User: A methionine in a helix lies at the center of this site on a putative acyl carrier protein from Actinomycetes. How does my nanobody meet it?

Target: MTTTSGRPDPTGTTPTADEVAGELLGFLEDRTKTTWERDQDLFAVGGMSSLFAMQLVVHLEKTYGIVISGADLMLDNFRTVDAMVRLVGRLAAPGEATGHAGG

Starting nanobody: EVQLVESGGGLVQPGGSLTLSCAASGFTFSTSVMAWYRQAPGKKRELVAGIDEDGDTDYMDSVKGRFTISRDNAKNSVYLQMNSLRAEDTAVYYCARFQIYRGGGIMEYHWGQGTLVTVSS

Predicted structure:
Amino acid sequence: MTTTSGRPDPTGTTPTADEVAGELLGFLEDRTKTTWERDQDLFAVGGMSSLFAMQLVVHLEKTYGIVISGADLMLDNFRTVDAMVRLVGRLAAPGEATGHAGG
Amino acid sequence: EVQLVESGGGLVQPGGSLTLSCAASGFTFSTSVMAWYRQAPGKKRELVAGIDEDGDTDYMDSVKGRFTISRDNAKNSVYLQMNSLRAEDTAVYYCARFQIYRGGGIMEYHWGQGTLVTVSS
Repeated sequence: MTTTSGRPDPTGTTPTADEVAGELLGFLEDRTKTTWERDQDLFAVGGMSSLFAMQLVVHLEKTYGIVISGADLMLDNFRTVDAMVRLVGRLAAPGEATGHAGG
Repeated sequence: EVQLVESGGGLVQPGGSLTLSCAASGFTFSTSVMAWYRQAPGKKRELVAGIDEDGDTDYMDSVKGRFTISRDNAKNSVYLQMNSLRAEDTAVYYCARFQIYRGGGIMEYHWGQGTLVTVSS
């Protein structure tokens, strides 16, 4: 058995919006030692450093098996947990994210 | 064009040391965040160490006290000194660049091709 290139993501399932939000809130609390709200602006004055912003982008790509590039690398997509939940839903799979797939 | 070229990887025994280097070009190095990430087979890519434009650093817990990130803006280079290496440090190590342009709301990131570090008896 080979486990090298071409293997799919371990889960193979698209997480729900609430699962993504919960995971992101936990990540933020672990890294900042601060409890965050889903609609809290992470880039407000005194907020996220450039180094932490990089960690968020990489975290999302690896946790959800998505590629964030081009127009998706906009600060507004990372400004709140809710924005990142919408980004993940859009990039991970169309079937789970009913809110973004048609309104 | 942005280029990030890692070097210094290799085979080393547990307890040994290596210094990784990353030569950068194609962007304003002094204003960028630079970082080392690593990825072992079957694992998520993880931040090892980062250094921002002001020289402030961050390290993953398992490497604190063993690894040191540094930058030399005159040489457009970032380094990772790895001491007291362990088998679990075996991974491909990637140099990474990140820039945020807060006025325009734009972010950029770039990765090198990686350099393999193998810690084995």

Reply: Every structure and binding outcome here is computed rather than measured. With each chain numbered sequentially, that methionine is target Met54, surrounded by the binder's Ala35, Tyr37 and Phe98. The binder's CDR3 loop also covers a hydrophobic patch around target Leu73, Leu75 and Phe78, forming backbone hydrogen bonds with both leucines. Each mutant is built on the running best and compared with it.

User: What does p.Arg97Gly/p.Tyr109Phe do in CDR3?

Reply: It is predicted to be neutral, so the start remains the running best. Binder Arg97 only grazes target Met54, leaving glycine little to lose. Phe109 gives up tyrosine's hydrogen bond to target Glu61, but keeps Val57 and Leu73 and adds Met54, suggesting that the hydroxyl is dispensable in this pairing.

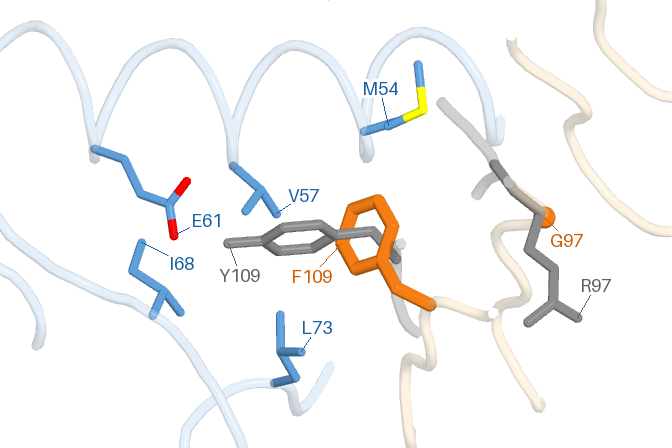
The p.Arg97Gly/p.Tyr109Phe swaps, old side chains in gray and new in orange, with target Met54, Val57, Glu61, Ile68 and Leu73 in blue. These views use one predicted model apiece and draw its polar contacts as dashes; the text goes by what most predictions agree on, which may be fewer bonds.

User: And p.Phe98Glu/p.Tyr109Phe?

Reply: The predicted effect is strongly negative. Binder Phe98 normally rests against target Ser50, Ala53 and Met54, but this mutant cannot be placed reliably, so its contacts are unknown. Burying a charge against a largely nonpolar surface is a plausible cost, although the glutamate swap is not tested alone.

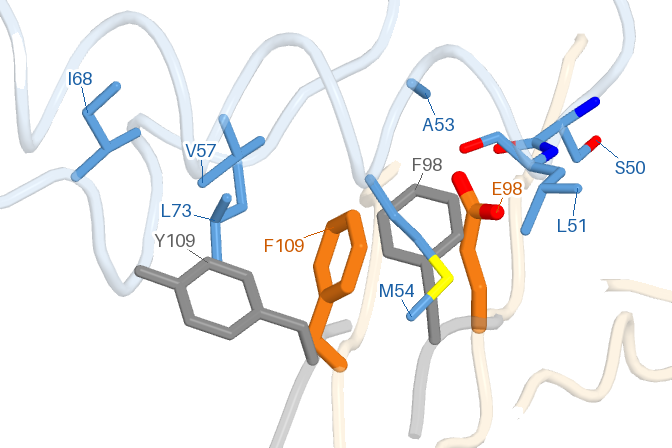
The p.Phe98Glu/p.Tyr109Phe swaps with target Ser50, Leu51, Ala53, Met54, Val57, Ile68 and Leu73.

User: What about p.Gly103Asp, further along CDR3?

Reply: This swap is predicted to boost binding and joins the running best. Neither residue holds a lasting contact with the target. Elsewhere, binder Leu47 shifts from target Gln55 to Met54 and Val58, binder Asp58 settles against target Gln55, and binder Arg45 no longer sits near the like charge of target Lys62. These shifts may help, but no direct contact explains the gain.

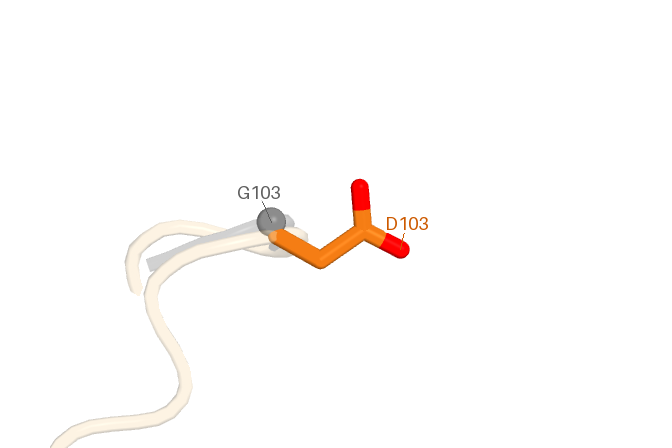
The p.Gly103Asp swap, with no target residue near enough to draw.

User: How does p.Phe98Tyr fare?

Reply: It is predicted to diminish binding sharply. Binder Phe98 lies against target Ala53 and Met54, whereas tyrosine keeps only Met54. The added hydroxyl probably suits this nonpolar spot poorly, since it needs both room and a hydrogen-bond partner.

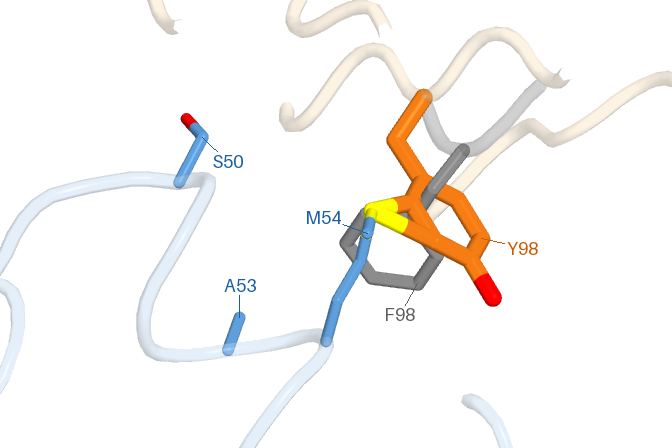
The p.Phe98Tyr swap beside target Ser50, Ala53 and Met54.

User: What happens with p.Phe98Leu/p.Ile106Val?

Reply: The pair is predicted to be strongly deleterious. Binder Leu98 still reaches target Ala53 and Met54, while Val106 only skims target Leu73 and Met74, loosening isoleucine's hold on Met74. Both side chains shrink and may fill the interface less well, but this mutant cannot separate their effects.

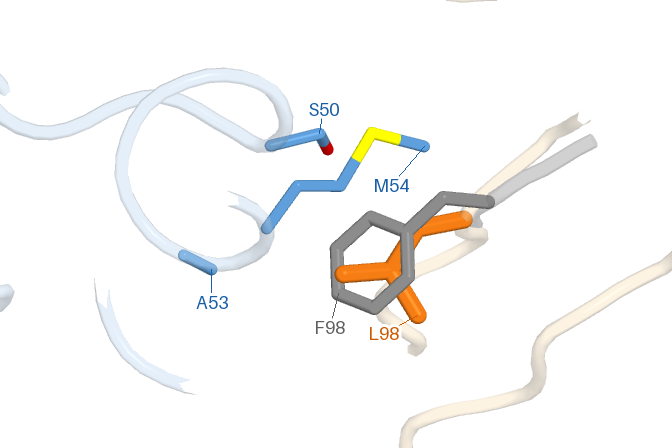
The p.Phe98Leu swap beside target Ser50, Ala53 and Met54.

User: In CDR2, what does p.Asp58Val do?

Reply: The predicted effect is positive, and the swap is carried forward. Binder Asp58 hydrogen-bonds to target Gln55. Valine loses that bond but stays against Gln55 and also reaches target Leu51, so covering a hydrophobic side chain seems worth more than the polar link. Binder Lys44 also gains a hydrogen bond to the backbone of target Gly65, and CDR3 adds contacts with target Leu73 and Met74.

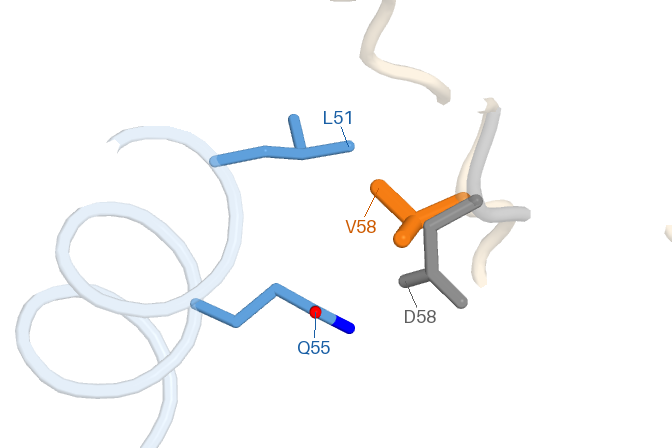
The p.Asp58Val swap with target Leu51 and Gln55.

User: And p.Asp52Ile in the same loop?

Reply: It is predicted to diminish binding. Both aspartate and isoleucine lie against target Leu51, so the greasier residue finds no new partner, while binder Met107 loses target Met74. The local contacts do not explain the drop, though aspartate may help shape the loop.

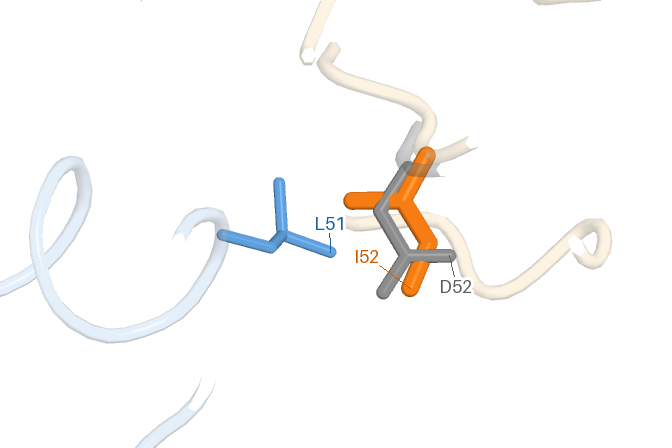
The p.Asp52Ile swap next to target Leu51.

User: What does p.Phe98Tyr do on the present running best?

Reply: Its predicted effect is again strongly negative. This time the tyrosine keeps target Ala53 and Met54 and adds Ser50, but binder Ile106 and Met107 both lose target Met74. Losing Ala53 therefore cannot explain both results. More likely, the hydroxyl is hard to accommodate without disturbing the fit somewhere.

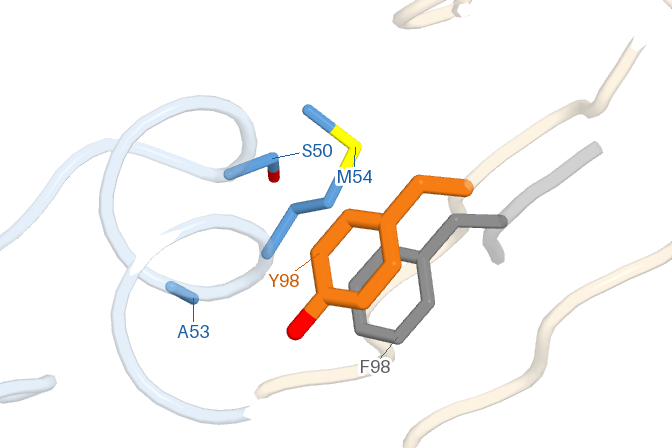
The p.Phe98Tyr swap with target Ser50, Ala53 and Met54.

User: How about p.Ile100Val/p.Gly104Thr in CDR3?

Reply: This mutant is predicted to be beneficial and becomes the running best. Binder Val100 keeps isoleucine's contacts with target Ser50 and Leu75, and Thr104, like glycine, only brushes target Met74. Binder Tyr37 loses target Val58, and binder Tyr109 loses target Leu73, so the contacts do not account for the gain. Replacing glycine might stiffen the loop, but neither swap can take the credit alone.

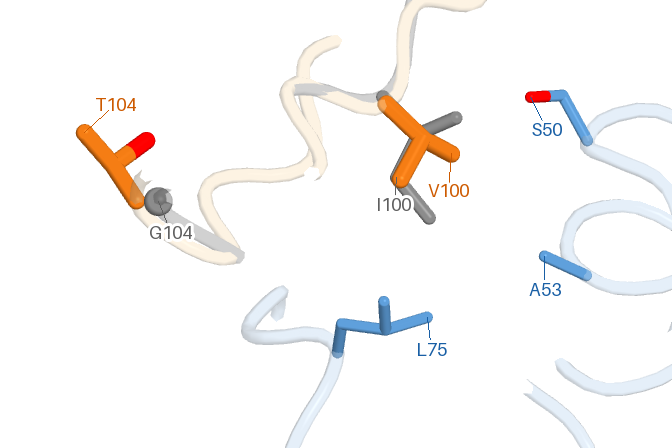
The p.Ile100Val/p.Gly104Thr swaps with target Ser50, Ala53 and Leu75.

User: What comes of p.Gly55Leu/p.Arg102Trp?

Reply: The predicted effect is neutral, and neither swap is kept. Binder position 55, in CDR2, has no stable partner either way. In CDR3, Trp102 trades arginine's hydrogen bond to the backbone of target Met48 for contact with Phe43, Ser49, Ser50 and Leu75, while binder Met107 loses target Met74. The gains and losses may cancel.

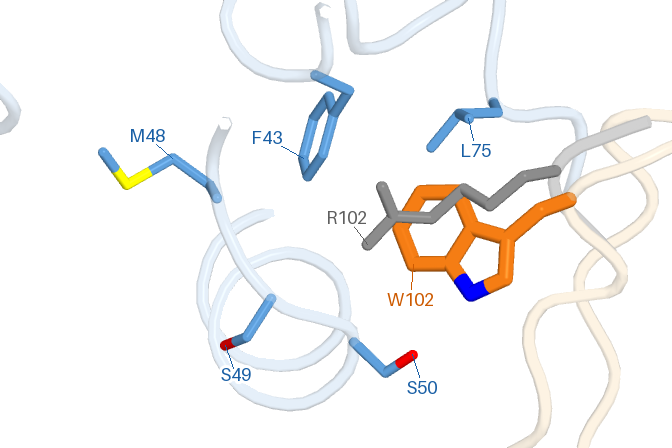
The p.Arg102Trp swap with target Phe43, Met48, Ser49, Ser50 and Leu75.

User: And p.Asp52Trp?

Reply: It is predicted to be highly deleterious. Binder Asp52 rests on target Leu51, whereas tryptophan reaches Met54 and Gln55. Binder Ala35 and Leu47 both lose target Met54, and binder Val33 loses target Ser50. The bulky ring appears to displace its neighbors, a cost that a new salt bridge from binder Asp61 to target Lys62 does not offset.

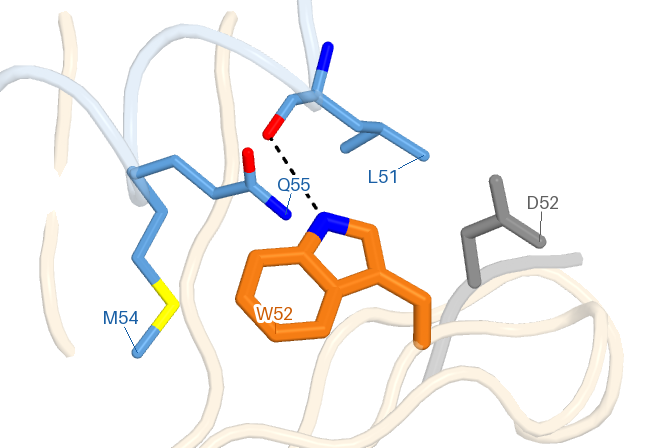
The p.Asp52Trp swap beside target Leu51, Met54 and Gln55.

User: What about p.Thr57Arg in CDR2?

Reply: This one is predicted to be neutral, leaving the running best unchanged. Binder Thr57 hardly reaches target Leu51, and arginine finds no lasting partner, as expected at the edge of an interface.

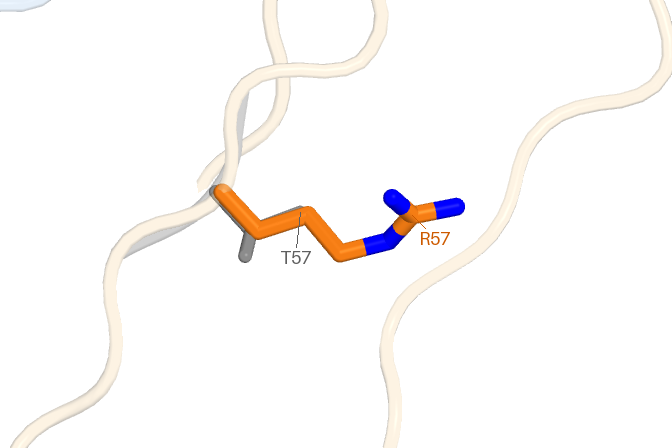
The p.Thr57Arg swap, with no target residue close enough to show.

User: How does p.Met107Tyr fare in CDR3?

Reply: It is predicted to diminish binding greatly. Binder Met107 nestles among target Leu73, Met74, Leu75 and Phe78. Tyrosine keeps the backbone hydrogen bond to Leu73 and adds target Ala53 and Val57, but drops Met74, and binder Val100 loses target Leu75. A rigid ring may fit this patch less well than flexible methionine, even while reaching new residues.

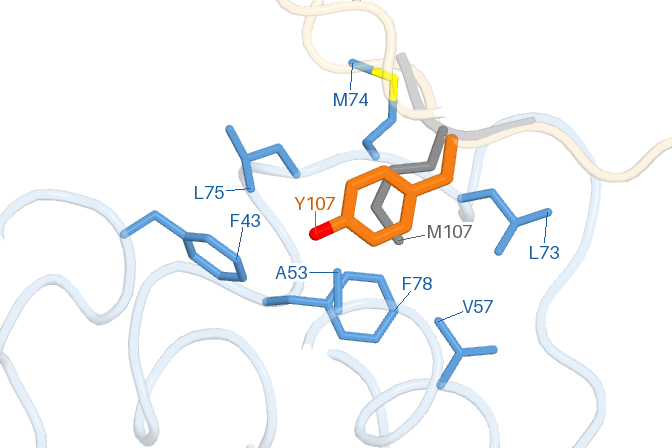
The p.Met107Tyr swap with target Phe43, Ala53, Val57, Leu73, Met74, Leu75 and Phe78.

User: What does p.Ala35Trp/p.Met107Val do?

Reply: The predicted effect is negative and large. In CDR1, binder Ala35 meets only target Met54, while tryptophan extends to Leu51 and Gln55, and binder Val33 loses Met54. Binder Val107 loses target Phe78 and the backbone hydrogen bond with Leu73. Crowding at one position, short reach at the other, or both could be responsible.

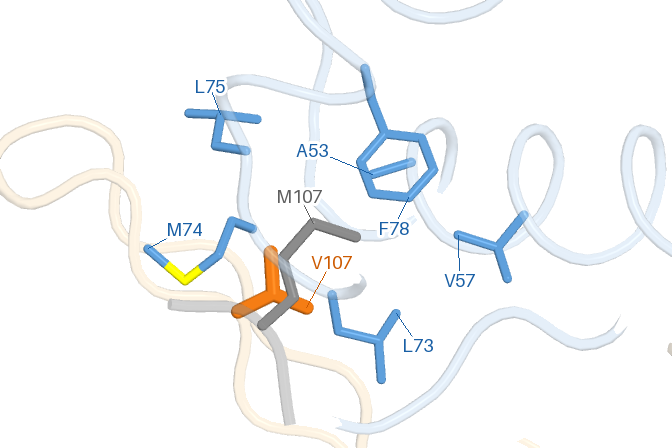
The p.Met107Val swap with target Ala53, Val57, Leu73, Met74, Leu75 and Phe78.

User: And p.Arg102Lys/p.Tyr109Asp?

Reply: Together they are predicted to be strongly deleterious. Binder Lys102 keeps the positive charge but loses the hydrogen bond to the backbone of target Met48. Binder Asp109 gives up tyrosine's contact with target Met54 and only grazes Leu73, bringing a charge near nonpolar surface. Each swap removes an interaction, so either may contribute.

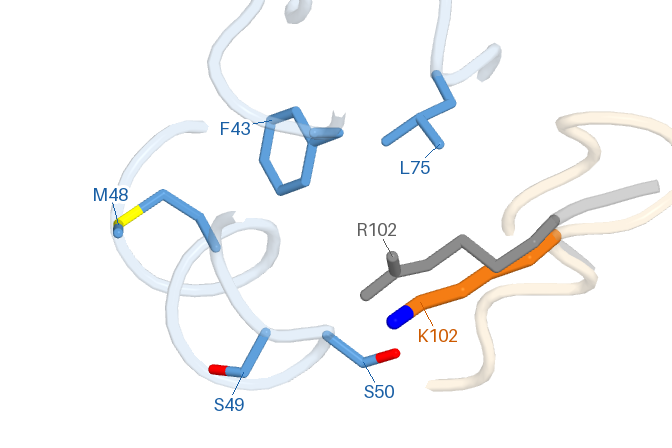
The p.Arg102Lys swap with target Phe43, Met48, Ser49, Ser50 and Leu75.

User: What happens with p.Phe98Gly?

Reply: This swap is predicted to diminish binding severely. Without the ring, binder position 98 loses target Ala53 and scarcely meets Met54, which binder Leu47 also loses. Glycine probably leaves a hollow at the center of the interface and may loosen CDR3.

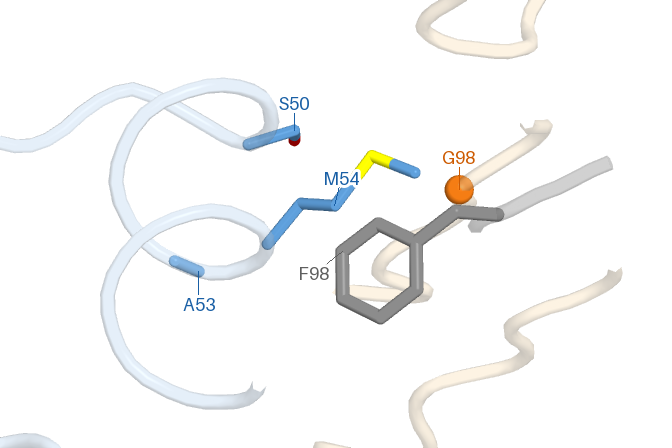
The p.Phe98Gly swap beside target Ser50, Ala53 and Met54.

User: How about p.Gly50Ser in the binder's CDR2?

Reply: The predicted effect is neutral, so glycine stays. It lightly touches target Leu51 and Met54, and serine makes firmer contact with Met54. There seems to be room for a small side chain, but little reward for this polar one.

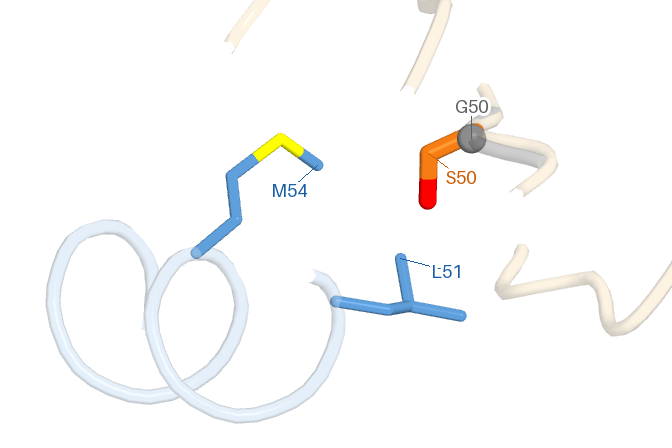
The p.Gly50Ser swap with target Leu51 and Met54.

User: What does p.Ile106Leu do?

Reply: It is predicted to be neutral and is not kept. Binder Ile106 leans on target Met74, whereas leucine only skims Leu73 and Met74. A close fit of this side chain apparently matters little.

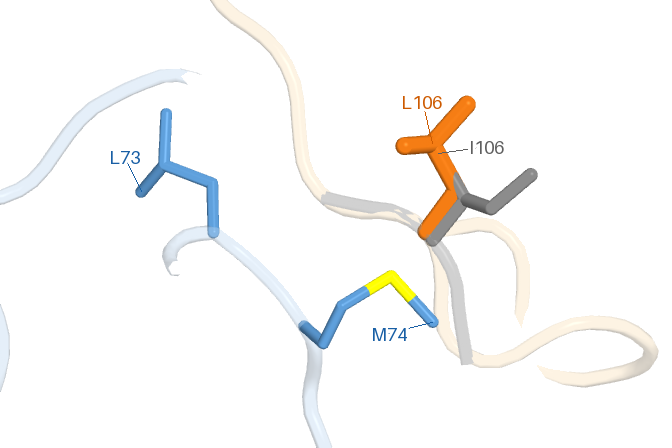
The p.Ile106Leu swap near target Leu73 and Met74.

User: And p.Ile106Val alone?

Reply: The predicted effect is again neutral, and isoleucine stays. Valine preserves the contact with target Met74. This points to the leucine as the likely cause of the drop in p.Phe98Leu/p.Ile106Val, although the running best has changed in between.

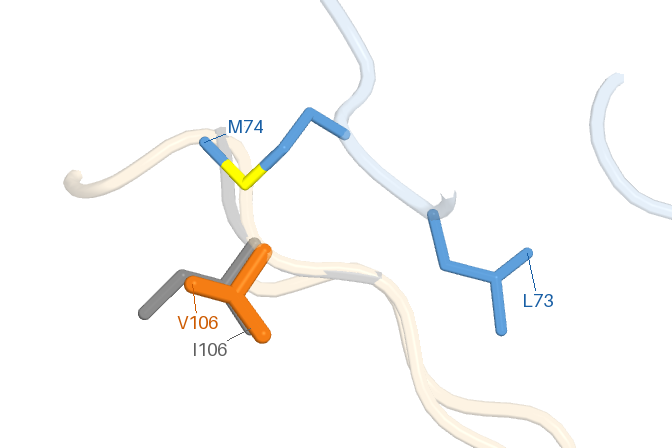
The p.Ile106Val swap near target Leu73 and Met74.

User: Which design is best overall?

Reply: It is the one carrying p.Asp58Val/p.Ile100Val/p.Gly103Asp/p.Gly104Thr. Together these swaps are predicted to boost binding greatly over the start, and the interface is modelled with confidence.

Its sequence: EVQLVESGGGLVQPGGSLTLSCAASGFTFSTSVMAWYRQAPGKKRELVAGIDEDGDTVYMDSVKGRFTISRDNAKNSVYLQMNSLRAEDTAVYYCARFQVYRDTGIMEYHWGQGTLVTVSS

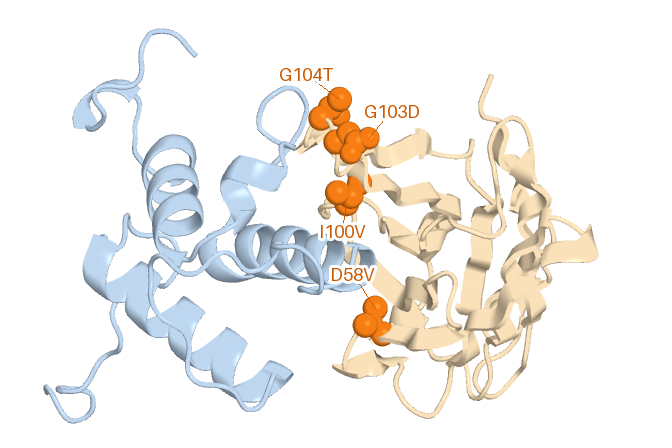
The whole final complex, with the target pale blue, the binder pale orange and side chains that differ from the start as orange spheres.

User: What does this target want from a binder?

Reply: The predictions favor closely fitted hydrophobic cover on two patches. On the target helix bearing Leu51, Ala53 and Met54, they favor phenylalanine at binder position 98, supported by binder Val33, Ala35 and Leu47. Valine is preferred to aspartate at binder position 58, but aspartate is preferred to isoleucine or tryptophan at 52.

On the patch around target Leu73, Leu75 and Phe78, they favor flexible methionine at binder position 107, backbone hydrogen bonds from binder Gly105 and Met107, and a branched aliphatic residue at 100. Binder Asp103 and the Val100 and Thr104 pair are favored for reasons the contacts leave open. An aromatic residue at binder position 109, and a hydrogen bond or broad packing from 102, appear useful, though that evidence comes only from paired swaps. Binder positions 50, 57 and 106 tolerate the swaps tried.

The predictions argue against replacing binder Phe98, even with tyrosine, against putting tyrosine at binder position 107, and against crowding target Met54 with tryptophan.